Scientist: The target is isopropylmalate/homocitrate/citramalate synthase from Cyanophyceae, possibly a single domain: MSQNNRELEQFLYPSTPYRGEFTPEKLLFHANLQQFARQVEYLCALETGGNITAEEAFQQMNHLWKDLKHSRQALGWQGED

The starting minibinder is: GISKKDLIKIIQALMDGDLSKEELLKNYSKKDLKRIAMHIIKKLPKAIEKNGSFDSPEVKRYKKLAAKILGVDDPEDVLEIIDELFEKLEKIN

Modelled complex:
Amino acid sequence: MSQNNRELEQFLYPSTPYRGEFTPEKLLFHANLQQFARQVEYLCALETGGNITAEEAFQQMNHLWKDLKHSRQALGWQGED
Amino acid sequence: GISKKDLIKIIQALMDGDLSKEELLKNYSKKDLKRIAMHIIKKLPKAIEKNGSFDSPEVKRYKKLAAKILGVDDPEDVLEIIDELFEKLEKIN
């Protein structure tokens, strides 16, 4: 009953291979960290291209970081292995 | 401000240990410090994901660079050091 849902999620939301121990909290954080990294790269490209200022890029990155930080705290994960 | 080419050279000098934190603070504007921090914030998560580890040599180098900018001696948690970069640099002009 639920096996097709797992395959559909992998198809829709591919992630970088995880090399560490198997914990759901680490996998979810790792996916969120990958998304943060992509968003930060985009903001850096906008700043480089002159579309936003360095200060605005910094502030937007800070906002994204606070969202990631709240996600980590909600998962209860305190640090790196 | 400094050019983007010069920013990359400064970051490399900091990573290699050729530029001290005292020299950094004396010679560069607060805007330039924010640009250096944004470089770290771009690179450190990518290094973690690329290497699949919080302890790889590349991740440790960026963690050390961030610690130098913050003036801390022994950062324990790589994610907390990013948090401190945002908190401390948000308060400067």
């Amino acid at each position: 009953m639920s096996q097709n849902n797992r395959e559909l999620e992998q198809f829709l939301y591919p992630s970088t291979p995880y090399r560490g121990e198997f914990t759901p909290e680490k996998l979810l954080f790792h996916a969120n960290l990958q998304q943060f990294a992509r968003q930060v790269e985009y903001l850096c490209a906008l700043e480089t291209g002159g579309n936003i200022t360095a200060e605005e890029a910094f502030q937007q990155m800070n906002h994204l970081w606070k969202d990631l930080k709240h996600s980590r705290q909600a998962l209860g994960w305190q640090g790196e292995d | 401000g400094i050019s983007k080419k010069d920013l990359i050279k400064i970051i490399q000098a900091l990573m290699d240990g050729d530029l001290s934190k005292e020299e950094l603070l004396k010679n560069y504007s607060k805007k330039d410090l924010k640009r250096i921090a944004m470089h770290i914030i771009k690179k450190l998560p990518k290094a973690i994901e690329k290497n699949g580890s919080f302890d790889s040599p590349e991740v440790k180098r960026y963690k050390k660079l961030a610690a130098k900018i913050l003036g801390v001696d022994d950062p324990e948690d790589v994610l907390e050091i990013i948090d401190e970069l945002f908190e401390k640099l948000e308060k400067i002009n």

Colleague: Every structure and outcome here is computed rather than measured, with each mutation's effect inferred from a predicted interface.

Scientist: Does E49L, in the binder's third helix, improve complementarity with the target?

Colleague: Yes, predicted binding improves. Glu49 hydrogen-bonded to the target's His30 and Gln34 and lay against Leu33. Leucine gives up those bonds but touches all three residues, suggesting that nonpolar contact is worth more here. This mutant becomes the running best.

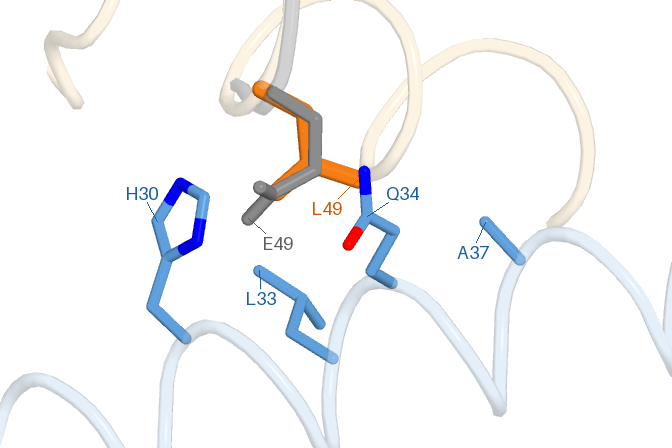
E49L beside target His30, Leu33 and Gln34, with the old side chain gray, the new one orange and target residues blue. Dashes in these pictures mark polar contacts in a single prediction; the text follows the consensus of the predictions, so the two can differ.

Scientist: Does binding rise after K31E/L79F?

Colleague: Yes, it is predicted to rise. Glu31, in the third helix, rests on target Ala54, which lysine only grazed, though it nears the like-charged Glu47. Phe79, in the fifth helix, keeps leucine's contacts with target Phe29 and Trp65 and adds Arg72. A ring plausibly suits those aromatic neighbours, but neither mutation is tested alone. Both carry forward.

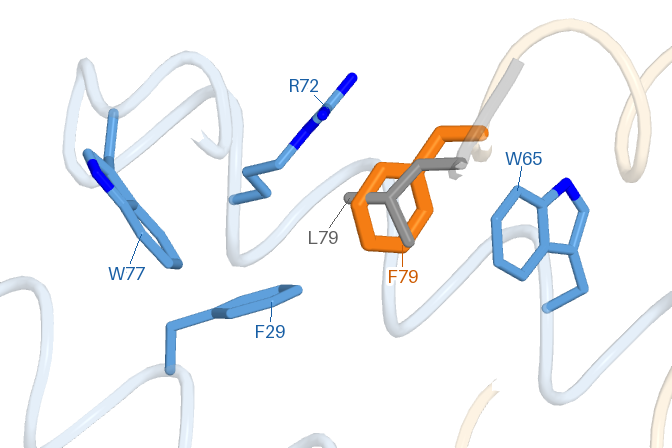
L79F with target Phe29, Trp65 and Arg72.

Scientist: Does D74E favour or disfavour binding?

Colleague: Neither, by prediction. This binder loop position makes no lasting target contact as aspartate or glutamate, and its charge is preserved. The running best stands.

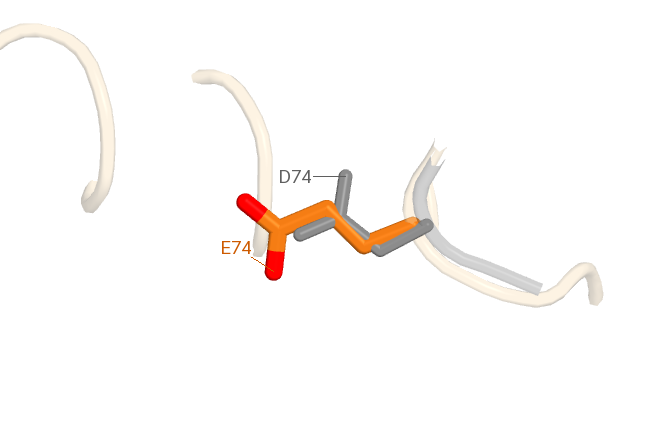
D74E, with no target residue near enough to draw.

Scientist: Does K5E/P45M/K46R/E90D compromise recognition of the target?

Colleague: No, modelled recognition improves. Met45 keeps proline's contacts with target Leu33 and Phe36, adds Ala37, and may suit the third helix better. Arg46 preserves the salt bridge to target Glu41. Asp90 switches its hydrogen bond from target Asn62 to Gln59, while approaching the like-charged Glu55. Position 5 stays away from the interface. The credit can't be divided, and all four join the running best.

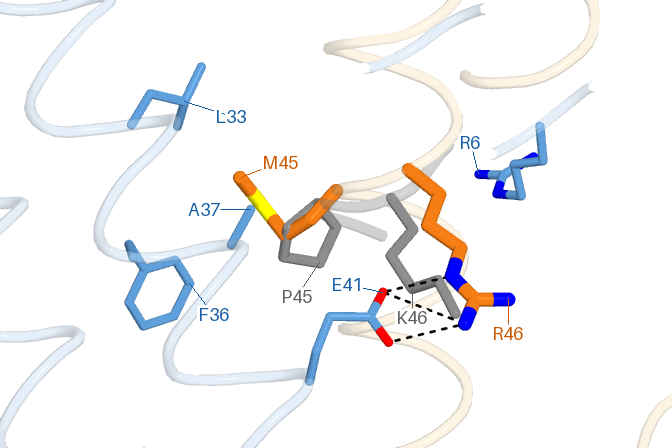
P45M/K46R with target Leu33, Phe36, Ala37 and Glu41.

Scientist: Does L49F/L85Q improve the fit?

Colleague: No, predicted binding is about the same. Phe49 adds target Ala37 to Leu33 and Gln34, while position 85 only brushes target Phe58 either way. Elsewhere, binder Phe54 loses target Trp77 and binder Phe79 gains Leu33. The larger ring brings no evident net benefit, and neither mutation is kept.

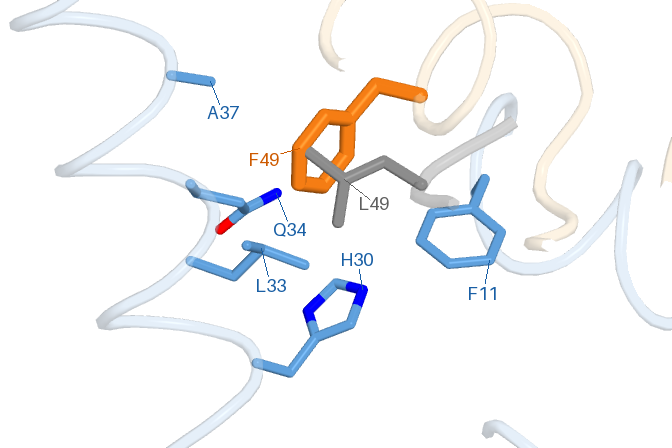
L49F with target Leu33, Gln34 and Ala37.

Scientist: Does binding go up with M38E/I48V/D83L/F86M?

Colleague: No, it is predicted to fall sharply, and the mutant can't be placed reliably on the target. In the running best, Met38 covers target Ala54, Ala57, Phe58 and Met61, a greasy patch probably hostile to glutamate. Asp83 hydrogen-bonds to target Trp65 and pairs with Lys69, which leucine cannot do. Phe86 spans target Phe58, Met61, Asn62 and Trp65, whereas Ile48 is marginal. Any of several losses could be responsible.

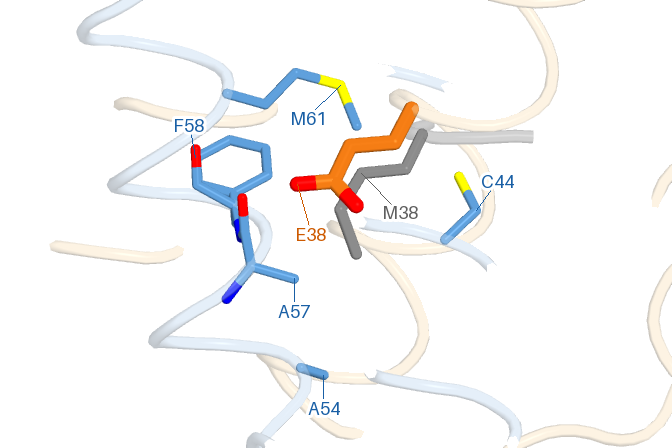
M38E, laid onto the earlier design's pose, with target Ala54, Ala57, Phe58 and Met61.

Scientist: Is E31R/L85N favourable or unfavourable?

Colleague: It disfavours binding in the prediction and is dropped. Arg31 still meets target Ala54, and Asn85 skims Phe58 as leucine did, so their own contacts don't explain it. Elsewhere, binder Ile41 loses target Phe36 and Met61, and binder Leu49 loses Leu33, which may account for the decline.

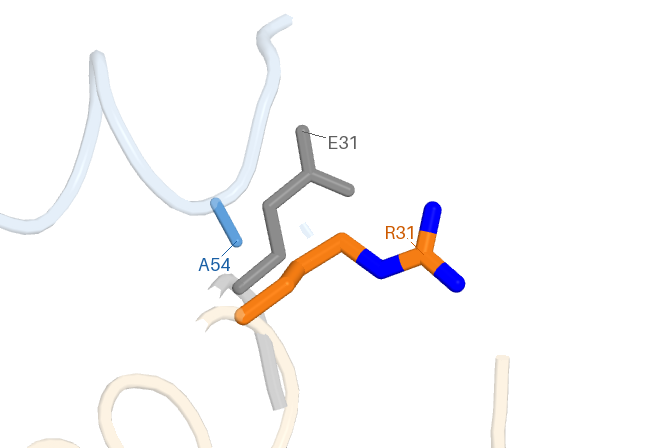
E31R beside target Ala54.

Scientist: Is recognition compromised by L49Y/D77G?

Colleague: No, predicted recognition is essentially unaffected, although the binder shifts. Tyr49 leaves target Leu33, touches Leu8, Gln34 and Ala37, and hydrogen-bonds to Gln34's backbone. Gly77, in a binder loop, forfeits the salt bridge to target Arg72. Gains and losses may cancel, or that bridge may matter little. The running best is unchanged.

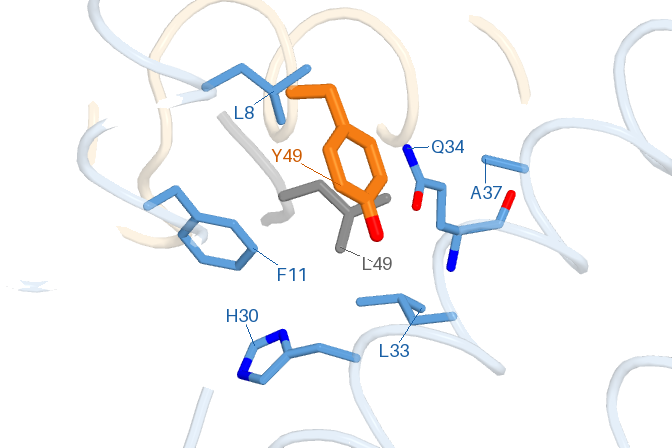
L49Y with target Leu8, Leu33, Gln34 and Ala37.

Scientist: Does K34P/S53W/D77W/F86V improve complementarity?

Colleague: No, modelled binding is far worse. Pro34 loses lysine's salt bridge to target Glu55 and may strain the third helix. Val86 keeps target Asn62 and Trp65 but no longer reaches Phe58 or Met61. In the binder's loops, Trp53 finds no steady partner, and Trp77 trades the Arg72 bridge for contact with the target's tail, Gly79 to Asp81. The helical losses are plausible causes, though neither is isolated.

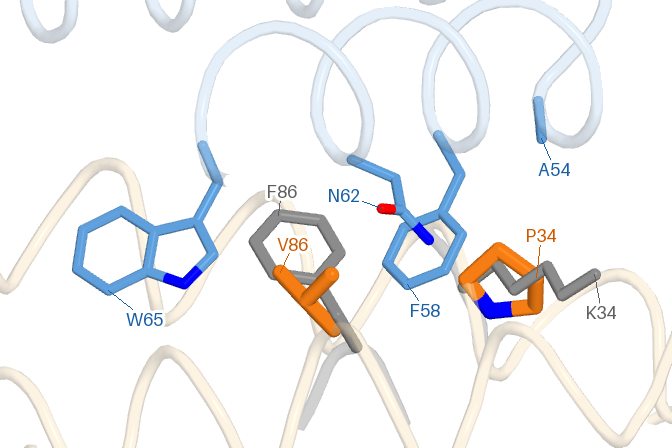
K34P/F86V, with the old binder laid onto the new pose, beside target Phe58, Asn62 and Trp65.

Scientist: Does binding rise with I41H/K50M?

Colleague: No, predicted binding falls steeply. His41 touches target Phe36 and Met61 just as isoleucine did, and Met50 merely grazes target Ser15, where lysine had no stable contact. The contacts don't explain this. One inference is that a polar ring fits poorly against those hydrophobic residues.

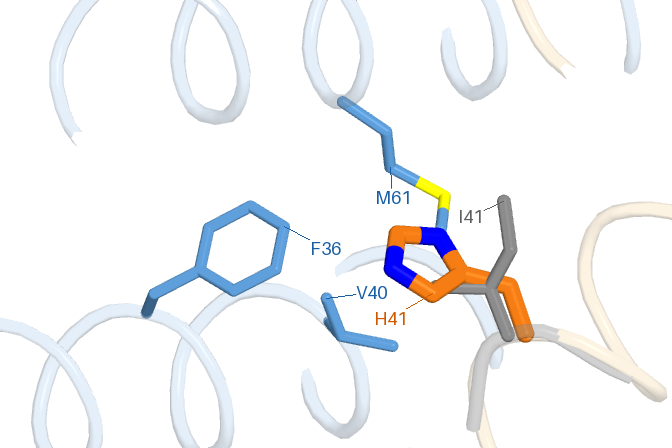
I41H with target Phe36, Val40 and Met61.

Scientist: Does I41L/M45K/R46Y/G52S help or hinder binding?

Colleague: It is predicted to hinder it greatly. Leu41 makes only glancing contact with target Phe36 and Met61, so isoleucine's shape may matter. Lys45 gains a salt bridge to target Glu41 but abandons Leu33 and Phe36. Tyr46 loses arginine's bridge to Glu41, and Ser52, in a loop, just skirts target Thr16 to Gly20. New charge pairing apparently can't make up for the combined losses.

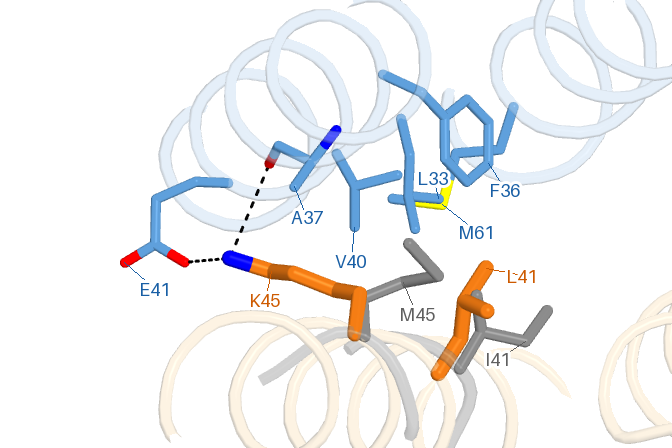
I41L/M45K with target Leu33, Phe36, Glu41 and Met61.

Scientist: Does I82V impair recognition?

Colleague: No, computed recognition hardly changes. In the fifth helix, valine leans on target Trp65 as isoleucine does, so the extra carbon seems dispensable. With no gain, the running best retains Ile82.

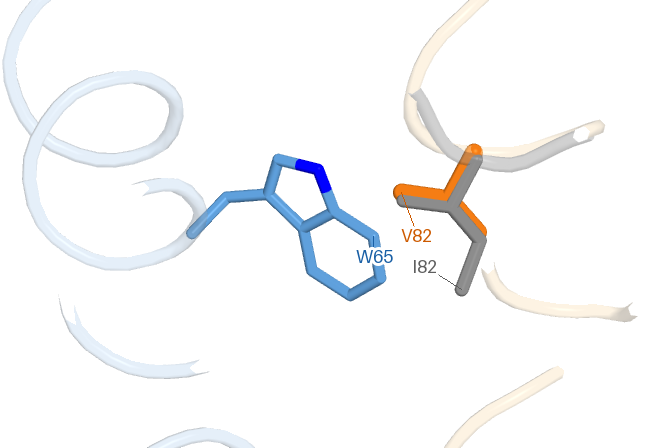
I82V against target Trp65.

Scientist: Does M38F make the interface more complementary?

Colleague: No, predicted binding worsens. Phenylalanine keeps all of methionine's target partners, Ala54, Ala57, Phe58 and Met61, and adds Cys44 and Glu47. Touching more needn't mean fitting better: the rigid ring may crowd a site that flexible methionine fills comfortably. Met38 stays.

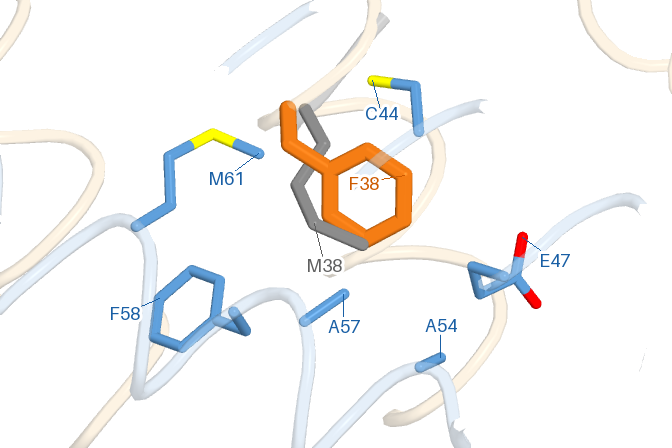
M38F with target Cys44, Glu47, Ala54, Phe58 and Met61.

Scientist: Is binding stronger after R35Q/F79A/D83N/F86H?

Colleague: No, it is predicted to be far weaker, with no trustworthy placement of the binder. Gln35 and Asn83 lack the charges that paired with target Glu47 and Lys69. Ala79 removes the ring that met target Phe29, Trp65 and Arg72, and His86 brings polarity to the patch around Phe58 and Met61. Their separate costs are unknown.

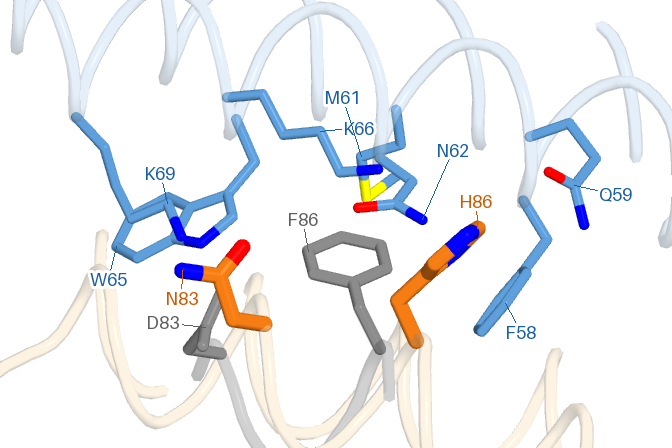
D83N/F86H, laid onto the earlier design's pose, with target Phe58, Met61, Trp65 and Lys69.

Scientist: Does F86D/L89F favour or disfavour binding?

Colleague: It strongly disfavours modelled binding. Asp86 retains just a faint touch on target Asn62, losing Phe58, Met61 and Trp65, while Phe89 meets Phe58 as leucine did. The binder shifts, and its Asp77 and Asp83 lose contacts with target Arg72 and Lys69. Swapping a large hydrophobic ring for a small acid is the likelier cause.

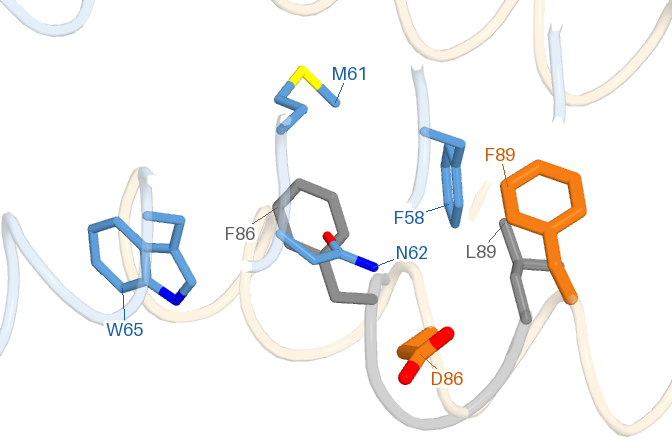
F86D/L89F with target Phe58, Met61, Asn62 and Trp65.

Scientist: Does M45Y/L49R compromise recognition?

Colleague: Yes, severely, according to the prediction. Tyr45 holds target Leu33 but loses Phe36 and Ala37, and Arg49 makes no steady contact where leucine met Leu33 and Gln34. Bulk at one position and charge at the other probably disrupt this largely nonpolar patch.

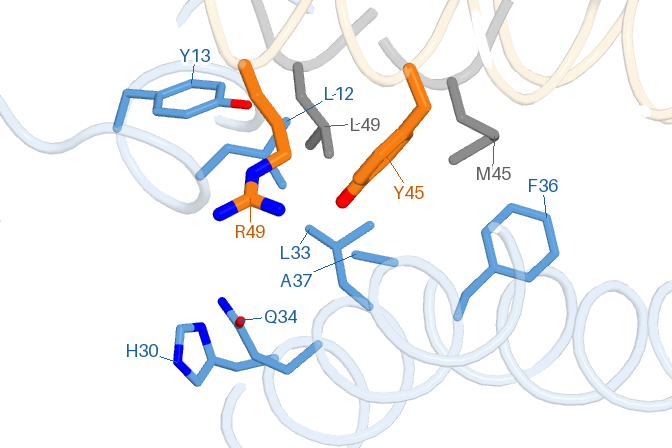
M45Y/L49R with target Leu33, Gln34, Phe36 and Ala37.

Scientist: Which design is best overall?

Colleague: The one carrying K5E/K31E/P45M/K46R/E49L/L79F/E90D. Its predicted binding is far better than the starting design's, and its interface is modelled with confidence: GISKEDLIKIIQALMDGDLSKEELLKNYSKEDLKRIAMHIIKKLMRAILKNGSFDSPEVKRYKKLAAKILGVDDPEDVFEIIDELFEKLDKIN

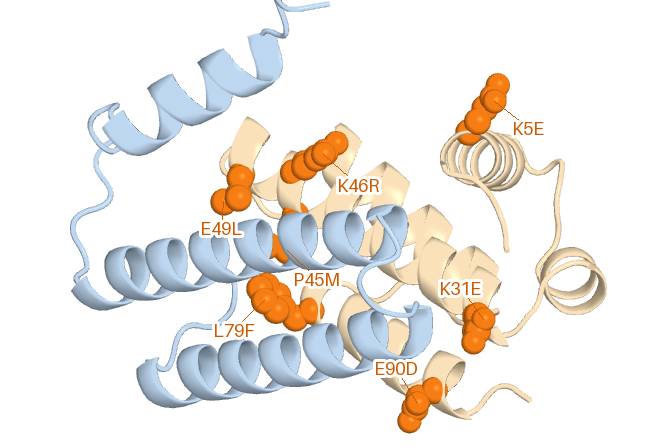
The final complex, target pale blue and binder pale orange, with side chains that differ from the start as orange spheres.

Scientist: So what does this target want from a binder?

Colleague: The predictions favour hydrophobic side chains of the right shape along two binder helices. In the third, that means flexible Met38 against target Ala54, Ala57, Phe58 and Met61, branched Ile41 against Phe36 and Met61, and Met45 and Leu49 around Leu33. In the fifth, Phe79 and Phe86 flank target Trp65, with Phe86 also covering Phe58 and Met61. Every mutant replacing Phe86 is predicted to be far worse, though always alongside other mutations.

Around these, the favoured design pairs binder Lys34, Arg35, Arg46 and Asp83 with target Glu55, Glu47, Glu41 and Lys69, respectively. Position 82 tolerates valine, 74 tolerates glutamate, and 49 appears to accept aromatic rings without benefit.

The predictions argue against charged or polar residues at the hydrophobic positions, bulky rings at 38 or 45, and shrinking Phe86. Extra contacts alone don't make a design better.